Target, a bacterial WYL domain-containing protein (possibly just one domain of it): MQRQALPPDFEETRDTTAQDLESVPDINLDAVHMLERCMAEYHIAEVDYAEPDDRPATIRIRPAFIRTSKARNLVAWGFPVGADHWIDLRLDRIRDVRDTGEVFQPRW

Starting nanobody, numbered sequentially rather than by an antibody scheme: QVQLVESGGGLVRTGGSLRLSCAASGSISIFLSVKWYRQAPGLQREWIATIFFSGGTDYASSVEGRFTGSRENEETVYLYLNNLEPEDTAVYYCEVLDLGRPGTYWGQGTQVTVSS

The site on the target combines a helical face (Glu36, Arg37, Met39, Ala40), a loop running from Asp15 to Thr17, and a strand carrying Phe65, Ile66 and Arg67. The nanobody's CDR1 lies against the loop and helix, CDR2 covers the helix, and CDR3 reaches the strand and a hydrophobic patch formed by Leu6, Phe65 and Trp108. All structures and binding effects described here come from computation, not measurement.

The first variant is Phe52Lys + Asp58Thr + Pro102Leu. In CDR2, Phe52 rests on the target's Arg37 and Ala40, and Asp58 forms a salt bridge with Arg37; in CDR3, Pro102 sits in the hydrophobic patch. The calculation strongly disfavors the variant and finds no reliable pose. Placing a positive charge near Arg37 while removing its acidic partner may contribute, as may losing the rigid proline.

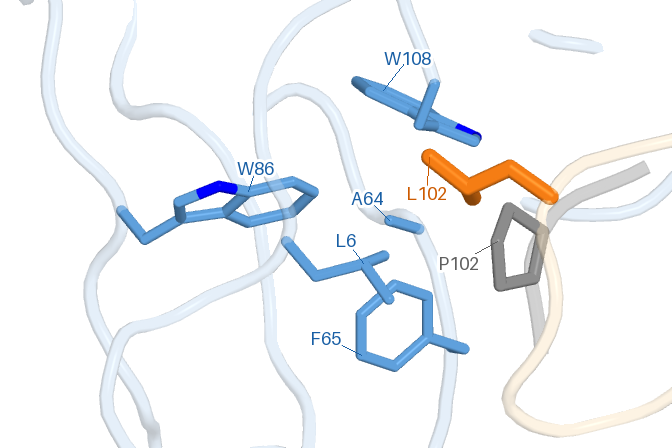
Pro102Leu overlaid on the starting pose near the target's Leu6, Phe65 and Trp108, with the old side chain gray, the new one orange and target residues blue. Throughout, dashed lines are the polar contacts of just the one model drawn; the text goes by what most predictions agree on, which may be fewer bonds.

Phe31His + Phe53Val alters two aromatic residues. Phe31 of CDR1 touches the target's Thr16 and Ile66, while Phe53 of CDR2 leans on Glu36 and hydrogen-bonds to it through the backbone. Computed binding falls sharply, and no dependable pose emerges. Histidine is more polar and valine much smaller, so either could weaken the packing.

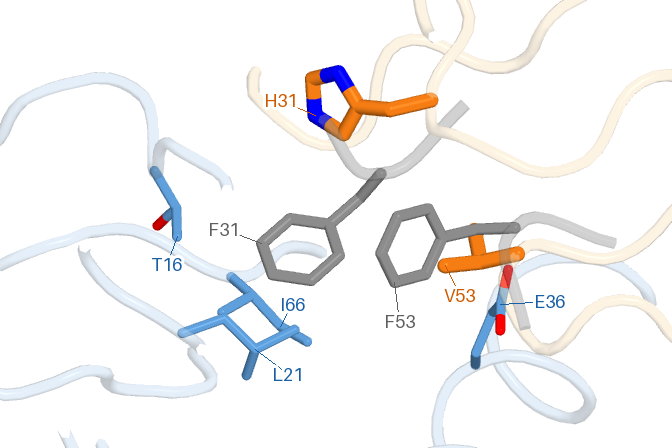
Phe53Val and Phe31His overlaid on the starting pose, with target Thr16, Leu21, Glu36 and Ile66.

Phe31Asn + Gly56Tyr replaces the same ring on Thr16 and Ile66, along with a CDR2 glycine that has no steady contact. The modelled interface deteriorates. Asn31 hydrogen-bonds to the backbone of Ile66 and Tyr56 meets the target's His33, but the pose shifts, taking the binder's Ile30 off Ala18 and Phe52 off Ala40. The new contacts apparently do not repay the lost packing.

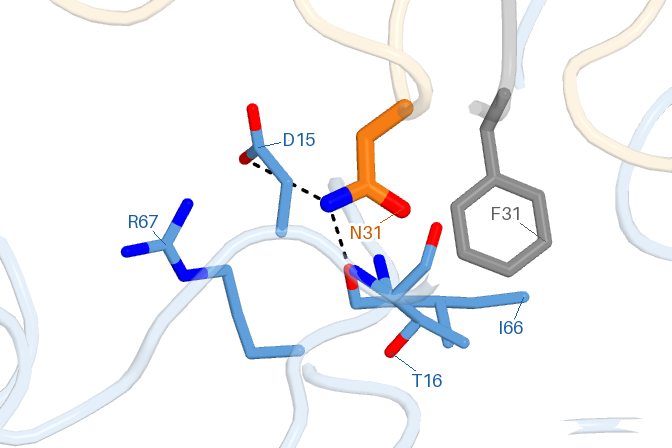
Phe31Asn with target Asp15, Thr16, Ile66 and Arg67.

Next comes Ile30Trp + Leu97Thr + Pro102Tyr. Ile30 of CDR1 nestles against the target's Thr16, Thr17, Ala18 and Leu21, Leu97 of CDR3 covers Ala40, and Pro102 fills the hydrophobic patch. Computed binding drops steeply, with no trustworthy pose. The two large rings may not fit, and threonine offers Ala40 less nonpolar surface.

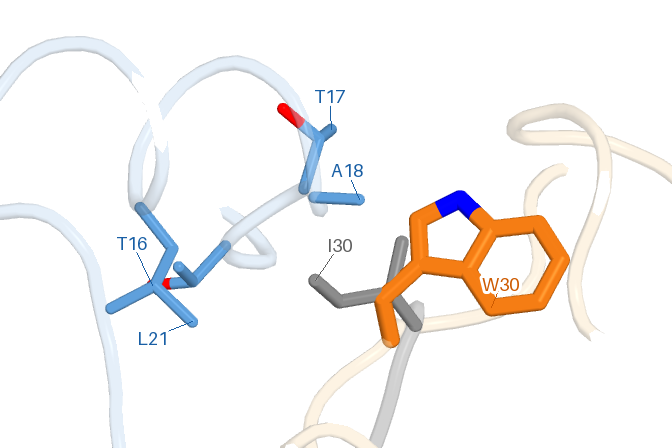
Ile30Trp with target Thr16, Thr17, Ala18 and Leu21.

Leu97Trp + Leu99Phe + Pro102His puts three aromatic rings into CDR3. Leu97 and Pro102 sit as before, while Leu99 touches the target's Glu36 and Met39 and pairs its backbone with that of Ile66. This variant is heavily disfavored by the calculation, which cannot place it with confidence. Crowding of a closely fitted loop is a plausible cause.

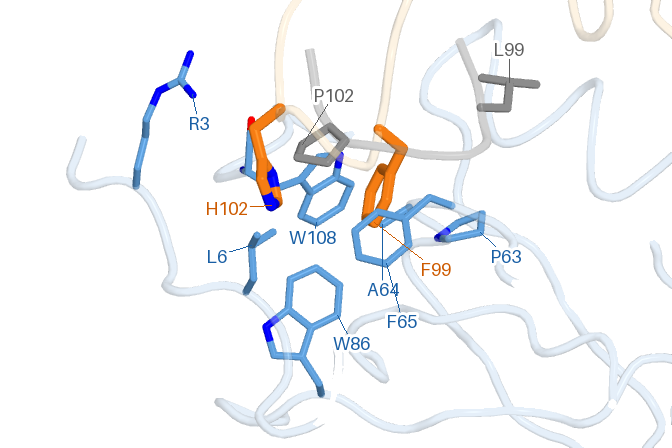
Leu99Phe and Pro102His overlaid on the starting pose, near target Leu6, Phe65, Trp86 and Trp108.

Ile28Asn + Phe31Leu + Ser33Thr stays within CDR1. Ile28 only grazes the target's Asp15, Phe31 lies on Thr16 and Ile66, and Ser33 hydrogen-bonds to Glu36. The modelled interface improves, and the variant becomes the current lead. Leu31 and Thr33 preserve their predecessors' contacts, Asn28 brushes the target loop, and the binder's Lys35 gains packing on Ala40. Unlike histidine or asparagine, leucine keeps position 31 nonpolar, which may help, though no single change can be credited.

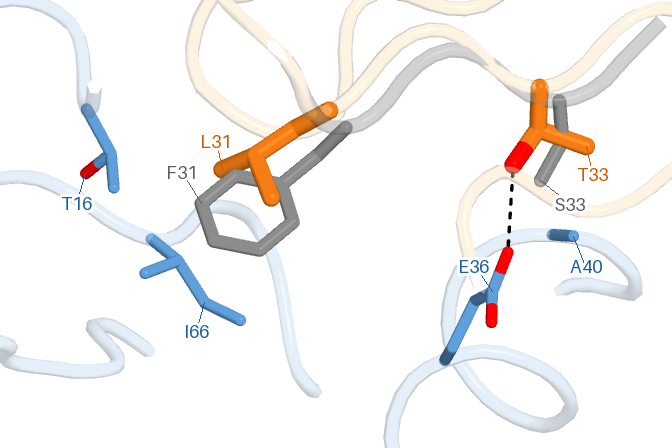
Phe31Leu and Ser33Thr with target Thr16, Glu36, Ala40 and Ile66.

On this background comes Val34Ala + Asp98Leu + Gly100Ser. Val34 of CDR1 has no steady contact. In CDR3, Asp98 lies near the like-charged Asp15 of the target, and Gly100 makes a backbone hydrogen bond to Arg67. Computed binding goes up, and all three changes are carried forward.

Ser100 keeps the Arg67 bond, touches Asp15 and adds hydrogen bonds to the backbones of Thr16 and Ile66, linking the target's loop and strand. Leu98 and Ala34 have no steady partners, but the repulsion from Asp15 is gone. CDR1 also resettles: Asn28 gains Thr17 and Leu32 gains Met39 and Ala40, while Ile30 loses its backbone bond to Thr16, Leu31 leaves Ile66, and Thr33 loses its bond to Glu36. The serine's bonds and the charge relief probably outweigh those losses.

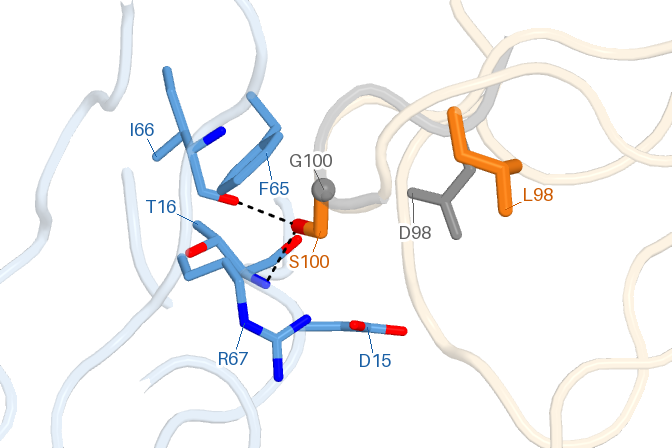
Gly100Ser and Asp98Leu with target Asp15, Thr16, Ile66 and Arg67.

Phe53Leu + Asp58Lys + Arg101Ser follows. In the current lead, Phe53 spreads across the target's His33, Glu36, Arg37 and Ala40, Asp58 has no steady partner, and Arg101 of CDR3 forms a salt bridge with Asp15 despite lying near Arg67. The calculation strongly disfavors the set and yields no reliable pose. Losing both a broad ring contact and a salt bridge could explain this.

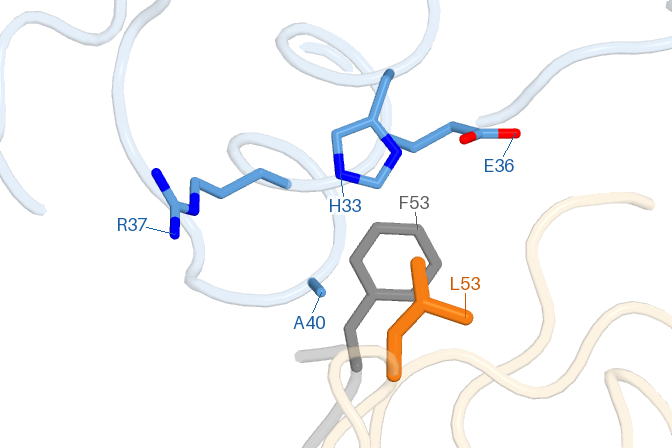
Phe53Leu overlaid on the lead's pose, with target His33, Glu36, Arg37 and Ala40.

Phe53Leu + Pro102Ala trims both the ring on the helix and the proline, which now touches the target's Phe10 as well as Leu6, Phe65 and Trp108. Computed binding goes far down, and the pose is uncertain. Both replacements offer less surface for packing. Larger residues at 102 fared badly too, suggesting that proline's shape matters, although it is never changed alone.

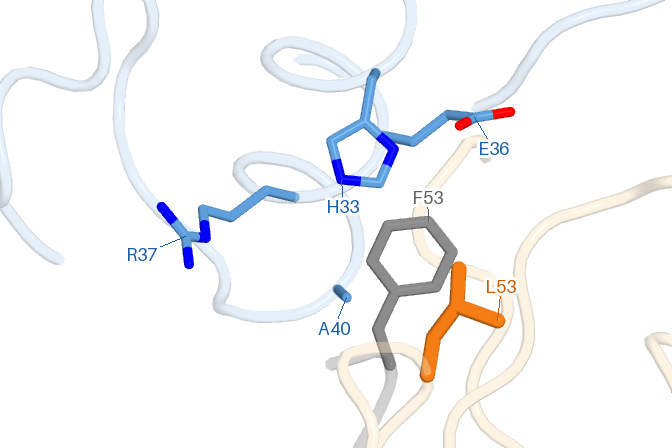
Phe53Leu superimposed on the lead, beside the target's His33, Glu36, Arg37 and Ala40.

Asp58Lys + Arg101Ser leaves Phe53 in place, changing only the unpartnered aspartate and the arginine paired with the target's Asp15. The modelled interface deteriorates badly. Neither new residue finds a steady contact, and the pose shifts, pulling the binder's Asn28, Ile30 and Leu32 off Thr17, Ala18 and Ala40, respectively. The missing salt bridge is a likely cause, though a lysine on the side facing Arg37 may add to it.

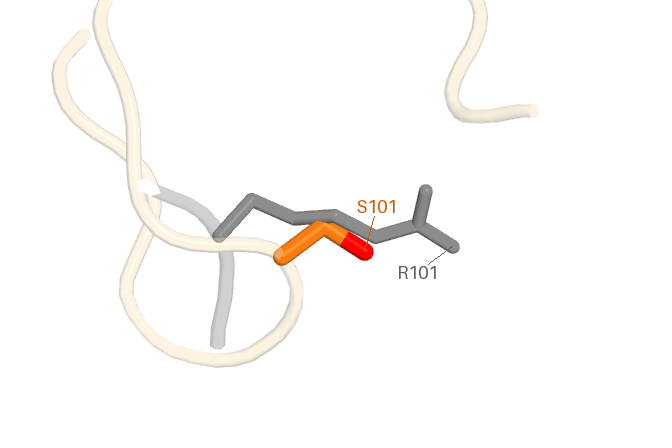
Arg101Ser with the lead overlaid on the variant's pose and no target residue near enough to draw.

In Ser27Gln + Ser29Arg + Leu99Arg, the two CDR1 serines lie by the target's Asp15, with Ser27 hydrogen-bonded to it and Ser29 just skimming it. Leu99 rests on Glu36 and Ile66. Computed binding goes down. Arg29 forms a salt bridge with Asp15, and Arg99 forms one with Glu36 while keeping the backbone bond to Ile66. However, Gln27 has no steady contact, Ile30 leaves Ala18, and Leu32 and Phe53 leave Ala40. Extra salt bridges seem a poor trade when long side chains disturb the surrounding fit.

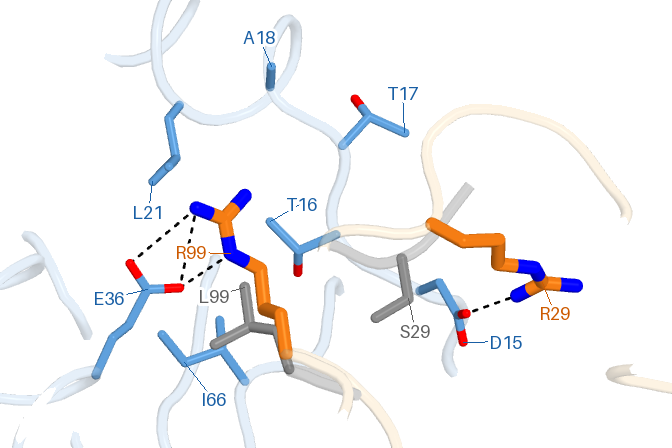
Leu99Arg and Ser29Arg with target Asp15, Thr16, Glu36 and Ile66.

Phe53Leu + Arg101Ser replaces the ring on the helix and the partner of the target's Asp15, this time keeping Asp58. The variant is strongly disfavored by the calculation. Ser101 has no steady contact, and in a shifted pose Leu53 meets Tyr49 and Asp88, away from its former site. CDR1 loses its hold on Thr17, Ala18 and Met39. Lys58 is thus not needed for a large predicted loss.

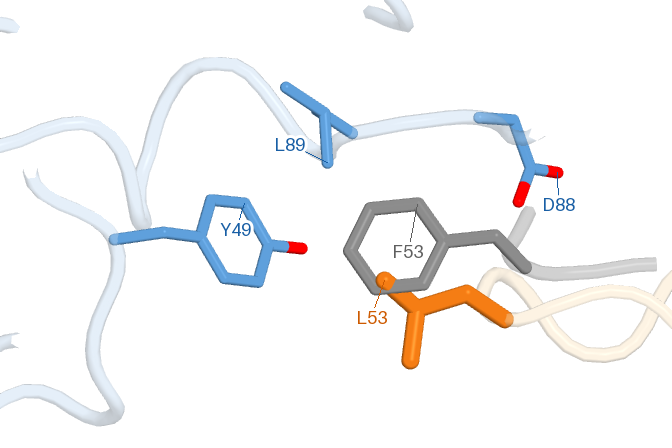
Phe53Leu with target Tyr49, Asp88 and Leu89, the lead overlaid on the variant's pose.

Phe53Leu + Leu98Asp + Ser100Val combines the same ring replacement with changes to Leu98, which has no steady contact, and Ser100, which bonds to the target's Thr16, Ile66 and Arg67. Computed binding declines sharply, and the nanobody docks differently. Leu53 moves onto Thr16, Thr17, Ala18 and Leu21, Val100 touches Phe10, and Asp98 has no partner. Valine cannot make serine's side-chain hydrogen bonds, which may help unseat the original pose.

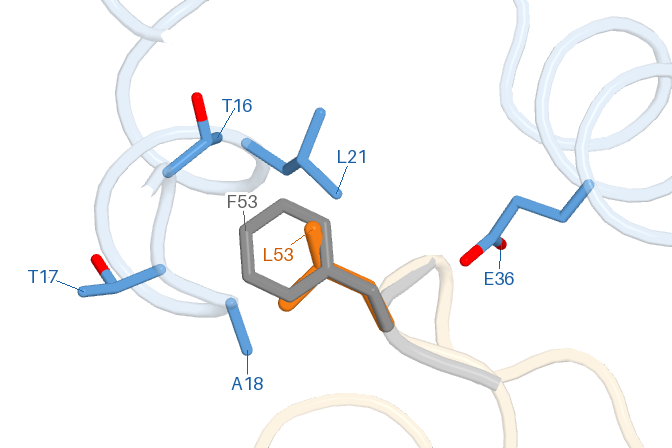
Phe53Leu with target Thr16, Thr17, Ala18, Leu21 and Glu36, the lead overlaid on the variant's pose.

Asn28His + Phe52Leu changes a residue lying on the target's Thr17 and another that now only brushes Glu41. The calculation disfavors it by a wide margin and settles on no dependable pose. These modest contacts do not explain so large a loss.

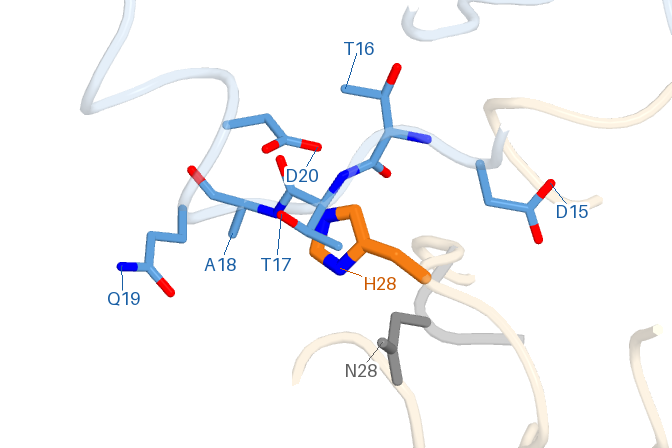
Asn28His overlaid on the lead's pose, near target Asp15, Thr16, Thr17 and Ala18.

Leu99Asn + Arg101Gln puts neutral amides in place of the leucine on the target's Glu36 and Ile66 and the arginine paired with Asp15. Computed binding falls a long way, with no reliable pose. Glutamine can hydrogen-bond but lacks the charge, and asparagine is probably a poor substitute for leucine's nonpolar packing.

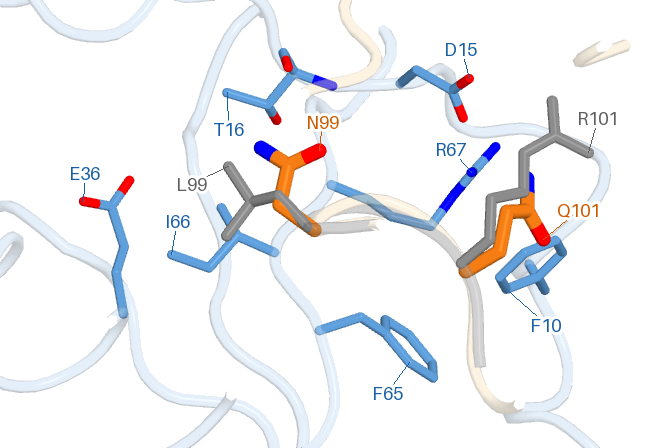
Leu99Asn and Arg101Gln overlaid on the lead's pose, with target Asp15, Glu36, Ile66 and Arg67.

Ser29Thr + Ser100Val + Arg101Phe alters three neighbors of the target's Asp15: Ser29 skims it, Ser100 touches it while bonding to the loop and strand, and Arg101 pairs with its charge. The modelled interface deteriorates severely, and the pose cannot be trusted. Nonpolar residues at 100 and 101 likely leave this polar region without partners.

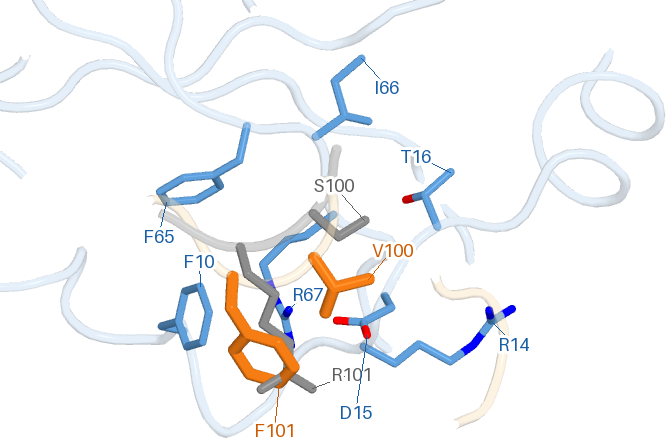
Ser100Val and Arg101Phe overlaid on the lead's pose, with target Asp15, Thr16, Ile66 and Arg67.

Asn28Ser + Gly56Asp changes the asparagine on the target's Thr17 and the CDR2 glycine with no steady contact. The calculation favors this variant, making it the current lead. Ser28 hydrogen-bonds to Asp15, as does the backbone of Ser29, and Thr33 regains its bond to Glu36. Leu32 moves from Met39 and Ala40 onto Glu36, which Phe53 no longer rests against. A small hydroxyl may let CDR1 engage Asp15 more closely; Asp56 has no steady contact, so its role is unclear.

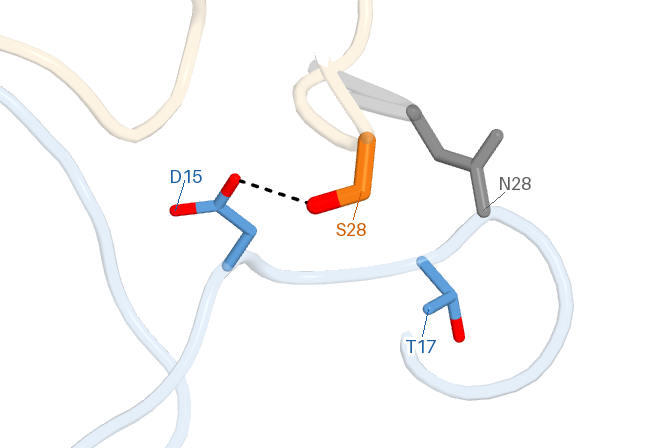
Asn28Ser with target Asp15 and Thr17.

This lead is the best design overall, with a confidently modelled interface and computed binding far above the start. It carries Ile28Ser + Phe31Leu + Ser33Thr + Val34Ala + Gly56Asp + Asp98Leu + Gly100Ser.

Final sequence: QVQLVESGGGLVRTGGSLRLSCAASGSSSILLTAKWYRQAPGLQREWIATIFFSGDTDYASSVEGRFTGSRENEETVYLYLNNLEPEDTAVYYCEVLLLSRPGTYWGQGTQVTVSS

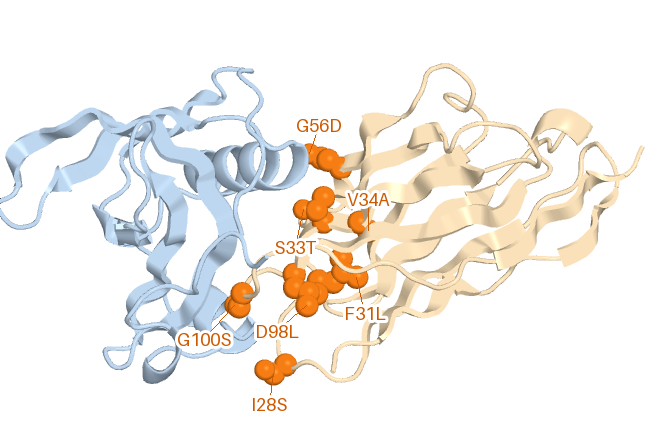
The final complex, with the target pale blue, the binder pale orange and side chains that differ from the start as orange spheres.

For this target, the predictions favor surrounding Asp15 with small hydrogen-bonding residues at binder positions 28, 29 and 100, keeping Arg101 for the salt bridge, and leaving position 98 uncharged. Along the strand, they favor Leu99 paired with Ile66, Ser100 linking strand and loop, and Pro102 against Leu6, Phe65 and Trp108. On the helical face, they favor a hydroxyl at 33 for Glu36, Lys35 and Leu97 at Ala40, phenylalanines at 52 and 53, and an acid at 58 for Arg37. Ile30 supplies compact packing on Thr17 and Ala18. They disfavor bulky rings in CDR3, polar residues at 31 or 99, valine at 100, and replacing Phe53, Arg101 or Pro102. Because every variant combines changes, these preferences are inferred from recurring patterns rather than isolated effects.